The target is a DUF7673 domain-containing protein from Pseudomonadota, possibly a single domain of it: MNTAALIQLWNVTQIHQGTSGARAAAGVLLGLYNGSRFPFDLTDLRVLDDSNLEAAMEVMRCDASRCQMEVHAWLNRLTGRHDFGQRFEHLAHEWRRKGKCKREYLDPLSPAHITIAAAAPDDAGDAA

The starting binder is an antibody Fv: VH: EVQLVQSGAEVKKPGSSVKVSCKASGGSFSTDIFSWVRQAPGQGLEWMGAILPVVDLTNYAQKFQGRVTITADESTSTAYMELSSLRSEDTAVYYCARTEDNSPVLPYWGQGTLVTVSS VL: NFMLTQPHSVSESPGKTVTISCTRSSGDIGDFPVQWYQQRPGSAPTTVIYEDKKRPSGVPDRFSGSIDSSSNSASLTISGLKTEDEADYYCQSGGDIIIQAVFGGGTKLTVL

Modelled complex:
Amino acid sequence: MNTAALIQLWNVTQIHQGTSGARAAAGVLLGLYNGSRFPFDLTDLRVLDDSNLEAAMEVMRCDASRCQMEVHAWLNRLTGRHDFGQRFEHLAHEWRRKGKCKREYLDPLSPAHITIAAAAPDDAGDAA
Amino acid sequence: EVQLVQSGAEVKKPGSSVKVSCKASGGSFSTDIFSWVRQAPGQGLEWMGAILPVVDLTNYAQKFQGRVTITADESTSTAYMELSSLRSEDTAVYYCARTEDNSPVLPYWGQGTLVTVSS
Amino acid sequence: NFMLTQPHSVSESPGKTVTISCTRSSGDIGDFPVQWYQQRPGSAPTTVIYEDKKRPSGVPDRFSGSIDSSSNSASLTISGLKTEDEADYYCQSGGDIIIQAVFGGGTKLTVL
């Protein structure tokens, strides 16, 4: 998995709520999380800017070629949290996806939305 | 069963480097986070940095930035911590610790490696 | 840039109950699962509480954890104190950036 791309795509869904880009990013993540419940319309990729489209394509490529962990499990591992499964169900509920949300996972979140701060990409300039 | 076995105690001179190994058994090595934590005599636990081997993702505490290098060898299921430019203040027990699958935090700890820096 | 602050030491008699606090200086303590480690002299730390209040297998139920949002703190409570509980105790939570761990300063428990 390209963890920087995954974090970027997740943060779009949390920062830019109500935009078509955030909806498209949520659609990609939910489709990878559970494609049966949350089918994704590929034409929604067209609303992503170039940077977010690259992130989405990279996440989909990594997940398809070698799925080592589910996307929500990756986010749990990276953040030290354990509630990203529930946060994906909330994401689906917020965007009113045609797939069914699991009601037992819709208890209120605290905070309702989170962004993830990553380490600076490759600290090679600071190794000395 | 998850186990972490570290390399043996070392005595080093100031200005040299040390590389401590941490061999993991059980669990999924590549997808677990391996942290390095040190403890100077009579002091508390101090996080040095960590690695997520599957993507070679590292993060270091600012205090050790530039002196510490954390690596992993998936073929031997072994994590490494190298600390350079050693000083007497680096005398400590160095621990590796490991997360568990799908649980963000139940770290397993190695037995510790005493590194003594003296002239 | 946050700290986990613990009392330096606590003491209590066998059979009694002790509580060790862990206060987060910034950010909400409830956003990051809190772990508690026990360390006896000359030994590696072992986990006694994880994810705020869960006990690993083999840890007795007299060890319990809790979160208090109003004081932005976590607590480790040990009831029915035994002399074997005399140890250093550390809290730990996730940091502000990925794969980071942050430890409290540690608390020395003396059982008199």

Every structure and binding effect here is computed, and none is measured. Numbering is sequential along each chain, not by an antibody scheme.

At the starting site, heavy-chain T31, D32, I33, E100 and D101 surround target R77, while heavy-chain V54 and V55 rest against target W74 and T3. Light-chain D31 and P33 meet target R81 and H82, and light-chain I98 and I99 make backbone hydrogen bonds to target A117 and L78. Each round mutates the baseline, the best design so far.

Round 1. Do heavy-chain D to E at position 101 and light-chain I to L at position 97 strengthen the hold on the target?

Prediction: No, binding stays roughly where it was, and the baseline stands. The longer heavy-chain E101 touches target R77 but loses the salt bridge. Light-chain L97 lies against target A117 and A120, where isoleucine only grazed A117. Loss and gain may cancel.

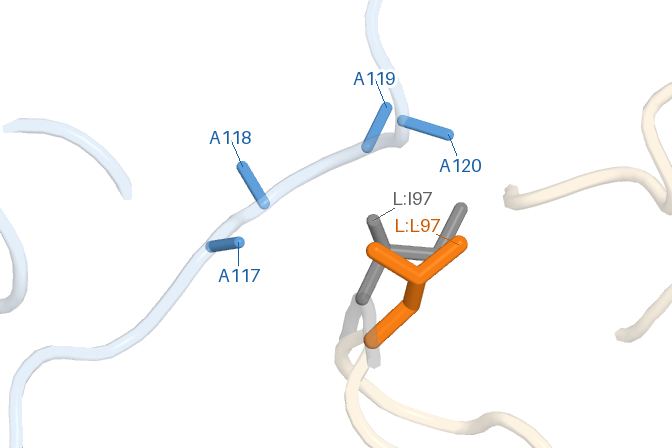
Light-chain I to L at position 97, with the old side chain gray, the new one orange and target A117 to A120 blue. Only one of the repeated predictions is pictured each time, with dashes for its possible hydrogen bonds; the text goes by what most predictions agree on, which may be fewer bonds.

Round 2. How does the variant with heavy-chain I to V at position 33 and light-chain I to V at position 98 bind compared with the baseline?

Prediction: It binds more weakly and is dropped. Heavy-chain I33 contacted target R77, and light-chain I98 contacted target I7, L78 and A118. Each valine is one carbon smaller, but the variant cannot be placed reliably, so contacts do not explain the decline.

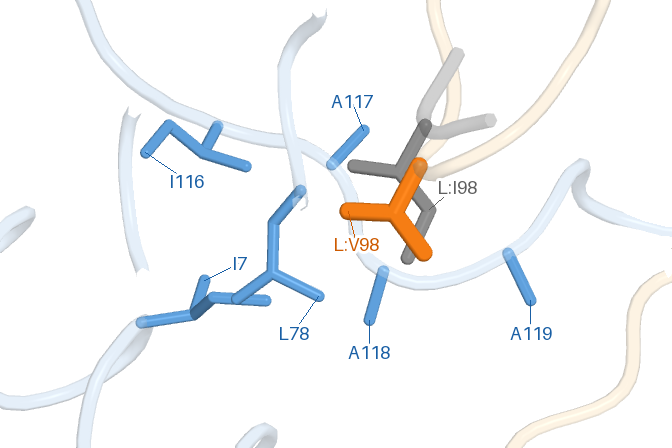
Light-chain I to V at position 98, near target I7, L78 and A118.

Round 3. How does binding shift, if at all, with heavy-chain V to W at position 55, E to D at position 100 and D to R at position 101, plus light-chain D to L at position 96?

Prediction: It shifts sharply downward, so the baseline stays. No dependable structure emerges. Arginine replaces a salt-bridge partner of target R77 and may repel it, while tryptophan may crowd target T3, but the four effects cannot be separated.

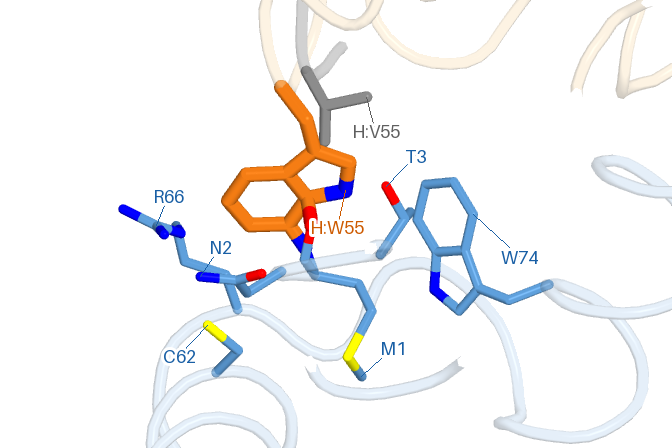
Heavy-chain V to W at position 55, near target T3 and W74.

Round 4. Compared with the baseline, is binding improved by heavy-chain S to M at position 103 and light-chain D to Q at position 31?

Prediction: No, binding is on a par, and neither is kept. Heavy-chain position 103 has no lasting target contact either way. Light-chain position 31 trades packing against target R81 for a hydrogen bond to R87, apparently an even exchange.

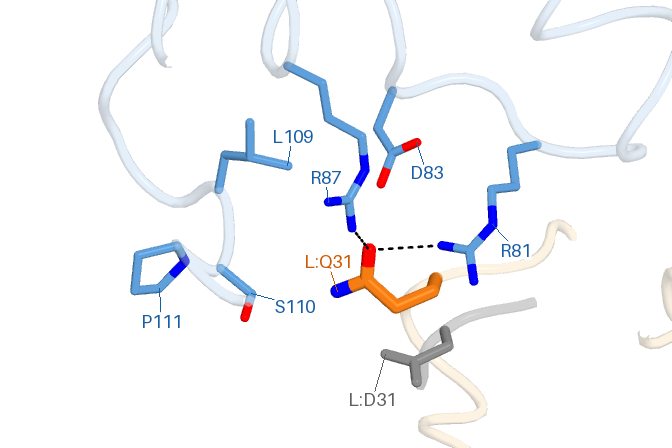
Light-chain D to Q at position 31, near target R81 and R87.

Round 5. Which tag fits light-chain I to L at position 99 with Q to W at position 100: better, worse or tie?

Prediction: Better, and both enter the baseline. Light-chain L99 keeps the backbone bond to target L78, and position 100 still makes no stable contact. Elsewhere, light-chain D31 gains a hydrogen bond to target S110 and packing against P111, and light-chain D96 forms a salt bridge with target R81, although light-chain P33 leaves target H82. The benefit may come indirectly, from how the loops settle.

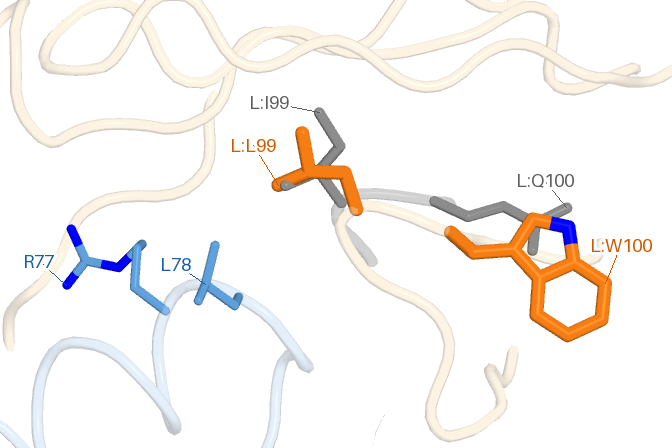
Light-chain I to L at position 99 and Q to W at position 100, with target R77 and L78.

Round 6. Do heavy-chain V to T at position 55 and light-chain I to Y at position 97 strengthen binding?

Prediction: No, binding gets much weaker, and both are discarded. Heavy-chain V55 lay against target T3 and W74, and light-chain I97 against target A117. The new arrangement is uncertain, but a polar hydroxyl may suit the first patch poorly, and a large ring the second.

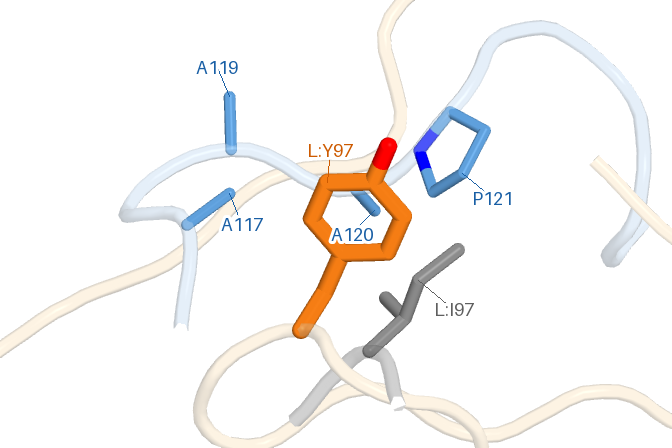
Light-chain I to Y at position 97, near target A117, A119 and A120.

Round 7. How does binding compare with the baseline after heavy-chain I to V at position 33 and L to I at position 57, plus light-chain D to L at position 31 and L to I at position 99?

Prediction: It is far weaker, and nothing carries forward. Light-chain D31 hydrogen-bonded to target S110, which a leucine side chain cannot do. That is a plausible cost, though without a trustworthy structure the three milder mutations, near target R77, T3 and L78, remain suspects too.

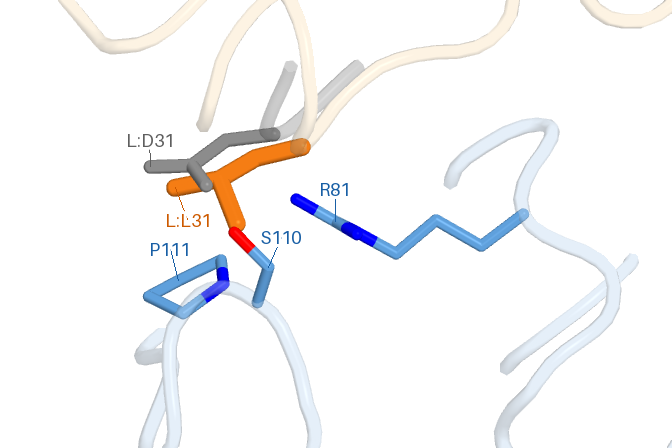
Light-chain D to L at position 31, overlaid on the baseline pose beside target R81, S110 and P111.

Round 8. Which way, if any, does binding shift with light-chain D to N at position 96 and I to V at position 98?

Prediction: It shifts upward, giving a new baseline. Light-chain N96 replaces the salt bridge to target R81 with a hydrogen bond and still touches I114. Light-chain V98 still touches target A118, and both positions keep their backbone bonds to A117. Charge seems unnecessary at position 96, but these similar contacts do not explain the gain.

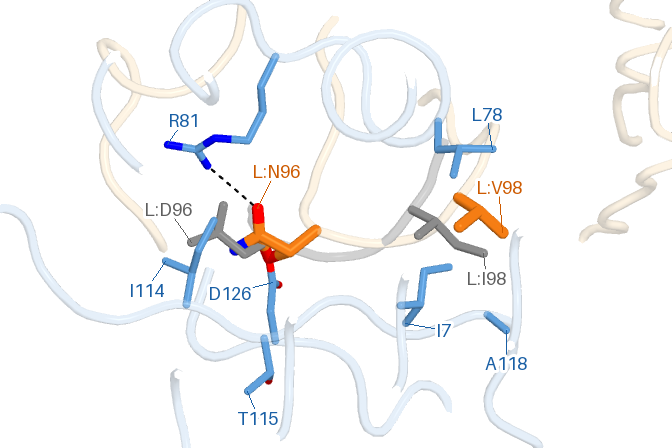
Light-chain D to N at position 96 and I to V at position 98, near target R81, I114 and A118.

Round 9. Does the version with heavy-chain L to E at position 52 and V to Y at position 54 improve on the baseline?

Prediction: No, binding declines steeply, and the baseline holds. Heavy-chain L52 brushed target W74, R77 and L78, and heavy-chain V54 leaned on that same tryptophan. The variant's placement is unresolved, but this largely hydrophobic patch may resist a buried charge or a bulky ring.

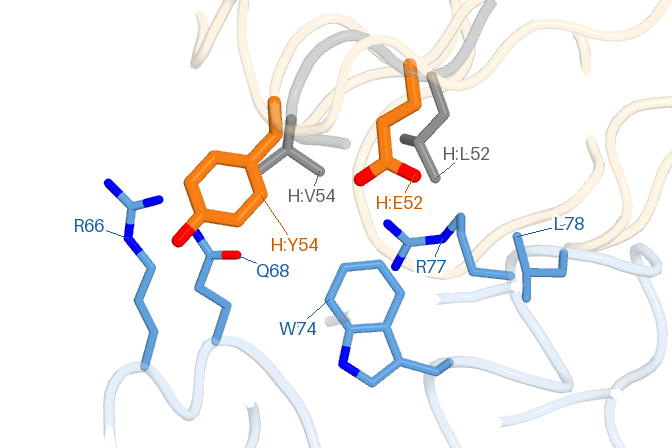
Heavy-chain L to E at position 52 and V to Y at position 54, overlaid on the baseline pose near target W74, R77 and L78.

Round 10. Is heavy-chain T to S at position 99 with E to S at position 100 better, worse or a tie?

Prediction: A tie, so neither is kept. Neither position contacts the target consistently in this baseline, and heavy-chain S100 only skims target R77, which fits the lack of change.

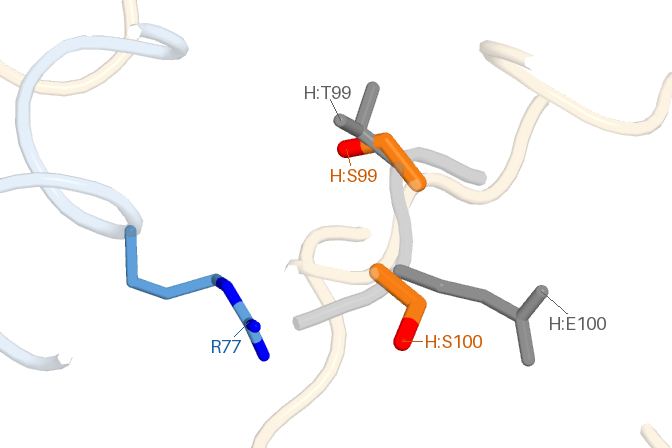
Heavy-chain T to S at position 99 and E to S at position 100 near target R77, with the old binder overlaid on the new pose.

Round 11. Do heavy-chain L to T at position 57 and light-chain V to F at position 98 tighten the hold on the target?

Prediction: No, it gets much weaker, and both are dropped. Heavy-chain L57 lightly touched target T3 and L78, while light-chain V98 bonded to the backbone of target A117. Phenylalanine may be too large for that close approach, though no reliable structure confirms it.

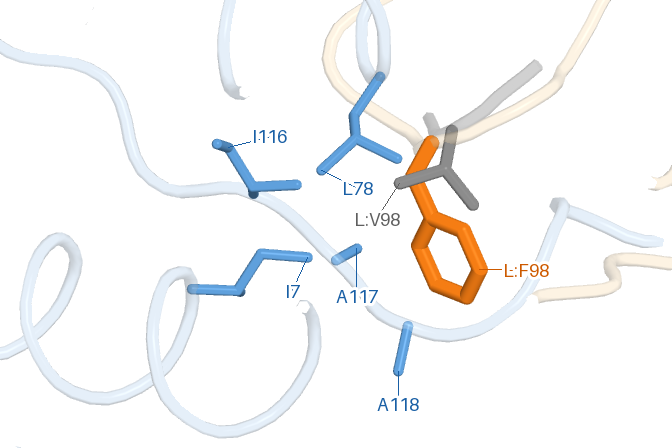
Light-chain V to F at position 98, near target I7, L78 and A117.

Round 12. How does binding compare with the baseline after heavy-chain V to Y at position 54, L to N at position 57 and N to I at position 59, plus light-chain G to Y at position 27?

Prediction: It is far weaker, with no clear bound arrangement, and the baseline stays. Of the four, only heavy-chain V54 made firm contact, with target W74. Tyrosine there also appeared in round 9, suggesting crowding, but neither round isolates it.

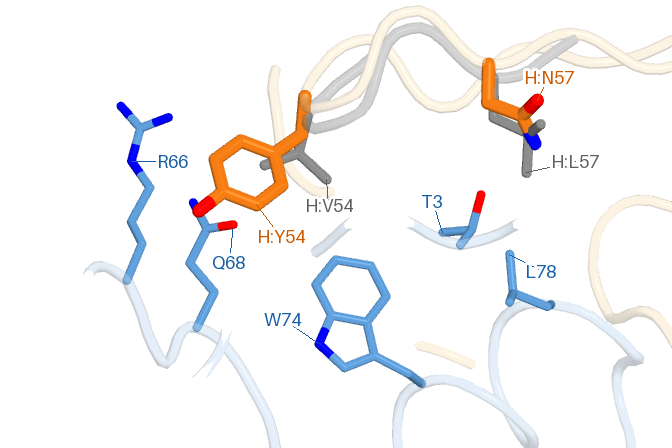
Heavy-chain V to Y at position 54 and L to N at position 57, overlaid on the baseline pose near target T3, W74 and L78.

Round 13. How does binding shift, if at all, with light-chain F to Y at position 32, P to D at position 33, N to E at position 96 and I to E at position 97?

Prediction: It shifts far downward, and all four are discarded. Light-chain F32 grazed target R81, and light-chain P33 touched target H82. The new contacts are unknown, but adjacent glutamates may repel each other and disturb the loop that pairs with target A117.

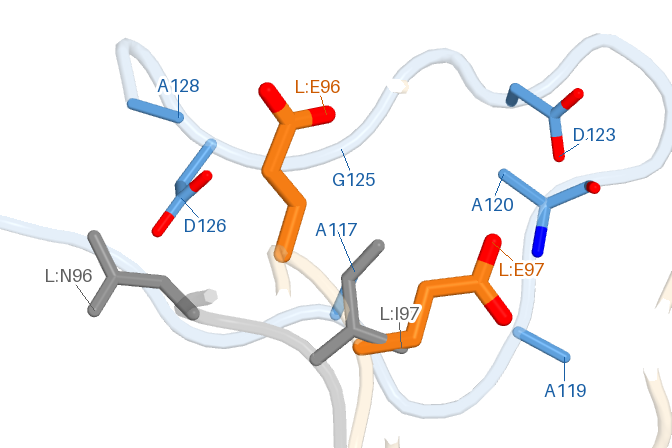
Light-chain N to E at position 96 and I to E at position 97, overlaid on the baseline pose with target A117, D123 and D126.

Round 14. Against the baseline, is binding improved by light-chain F to Y at position 32 and V to Y at position 98?

Prediction: No, binding declines greatly, and neither is kept. The complex cannot be modelled with confidence. As in round 11, a ring may not fit where valine met target A118, although light-chain Y32, shared with round 13, could also contribute.

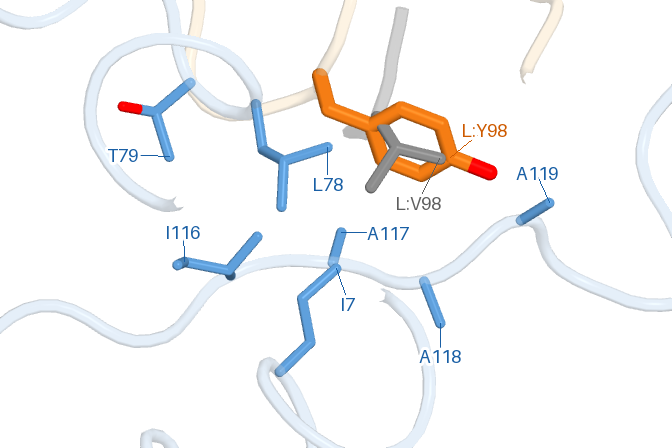
Light-chain V to Y at position 98, near target I7, L78 and A118.

Round 15. Which tag fits heavy-chain D to N at position 32 with E to S at position 100: better, worse or tie?

Prediction: Better, and both join the baseline. Neither acid was steadily engaging the target. Now target R77 has a hydrogen bond with heavy-chain N32 and a backbone one with heavy-chain S100, and also gains a bond to heavy-chain T99 and packing from heavy-chain L52. Heavy-chain P104 reaches target G80. Neutral polar groups may let the loops close around the arginine. Heavy-chain S100 featured in round 10's tie, which hints at a role for N32 without isolating it.

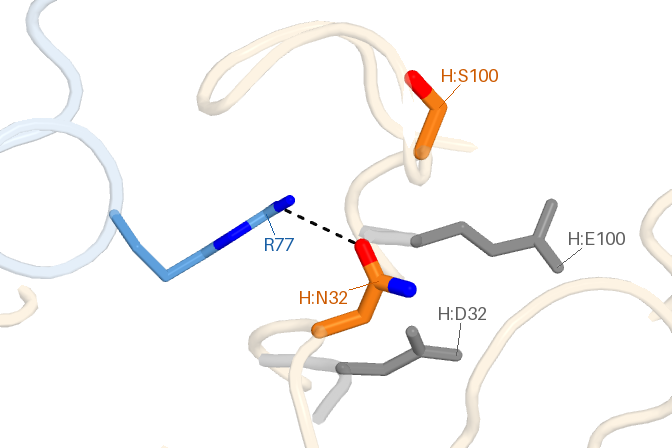
Heavy-chain D to N at position 32 and E to S at position 100, beside target R77.

Round 16. How does binding compare with the baseline after heavy-chain I to V at position 33, plus light-chain D to S at position 28, P to D at position 33 and I to V at position 97?

Prediction: It is tighter, and all four carry forward. Light-chain D33 hydrogen-bonds to target H82, which proline merely touched, and light-chain E51 joins in. Heavy-chain D101 gains a backbone bond to target R77. These bonds may outweigh thinner packing: heavy-chain V33, L52 and P104 ease away from target R77 and G80, and light-chain V97 keeps target A119 but loses A120. Light-chain position 28 stays outside the interface.

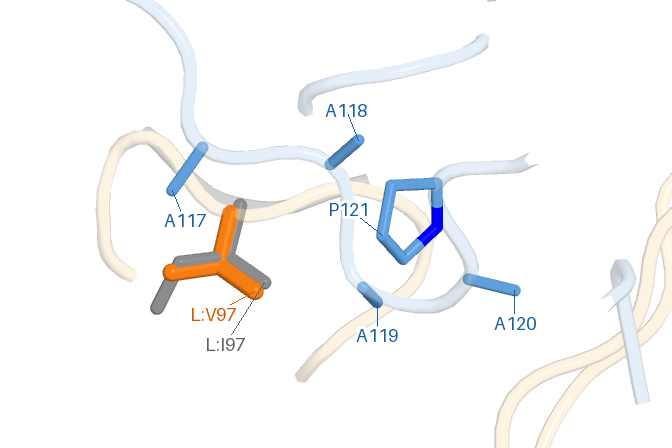
Light-chain I to V at position 97, near target A119 and A120.

Round 17. Do heavy-chain T to M at position 58 and light-chain N to I at position 96 strengthen binding?

Prediction: No, binding gets much weaker, and the baseline stands. Light-chain I96 keeps the backbone bond to target A117 but loses the hydrogen bond to R81 and moves from I114 to T115. Light-chain D31 also loses its bond to target S110. Heavy-chain M58 adds only glancing contact with target A119 and A124, so the lost polar bonds seem the likelier cause.

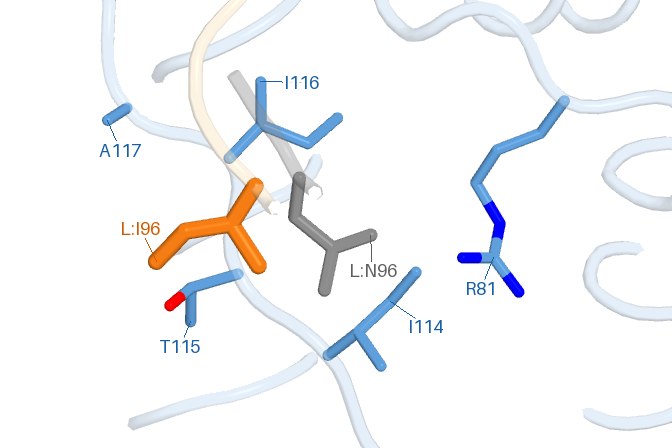
Light-chain N to I at position 96, near target R81, I114, T115 and A117.

The best design comes from round 16 and is predicted to bind far better than the start, with a confidently modelled interface: VH: EVQLVQSGAEVKKPGSSVKVSCKASGGSFSTNVFSWVRQAPGQGLEWMGAILPVVDLTNYAQKFQGRVTITADESTSTAYMELSSLRSEDTAVYYCARTSDNSPVLPYWGQGTLVTVSS VL: NFMLTQPHSVSESPGKTVTISCTRSSGSIGDFDVQWYQQRPGSAPTTVIYEDKKRPSGVPDRFSGSIDSSSNSASLTISGLKTEDEADYYCQSGGNVVLWAVFGGGTKLTVL

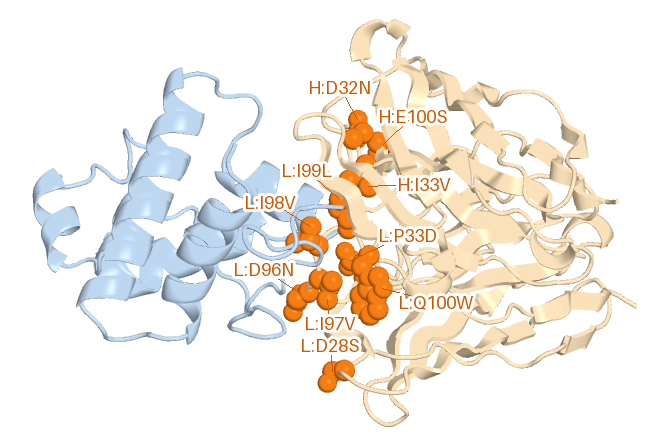
The final complex, with the target pale blue, the binder pale orange and side chains that differ from the start as orange spheres.

The predictions favor surrounding target R77 with hydrogen bonds, from heavy-chain T31, N32, T99, S100 and D101, with no salt bridge required. They favor short polar side chains at light-chain D31, D33 and N96, facing target S110, H82 and R81. Light-chain N96, V98 and L99 pair with the target backbone at A117 and L78, and aliphatic side chains suit light-chain positions 97 to 99. Modest hydrophobic residues at heavy-chain positions 52, 54 and 55 cover target W74.

They disfavor aromatic rings at heavy-chain positions 54 and 55 or light-chain positions 97 and 98, added polarity beside target W74, positive charge facing target R77, and hydrophobic residues at light-chain positions 31 and 96. Because the mutations come in groups, each warning is an inference. Context matters too: heavy-chain V33 and light-chain D33 and V98 each appear in both losing and winning variants.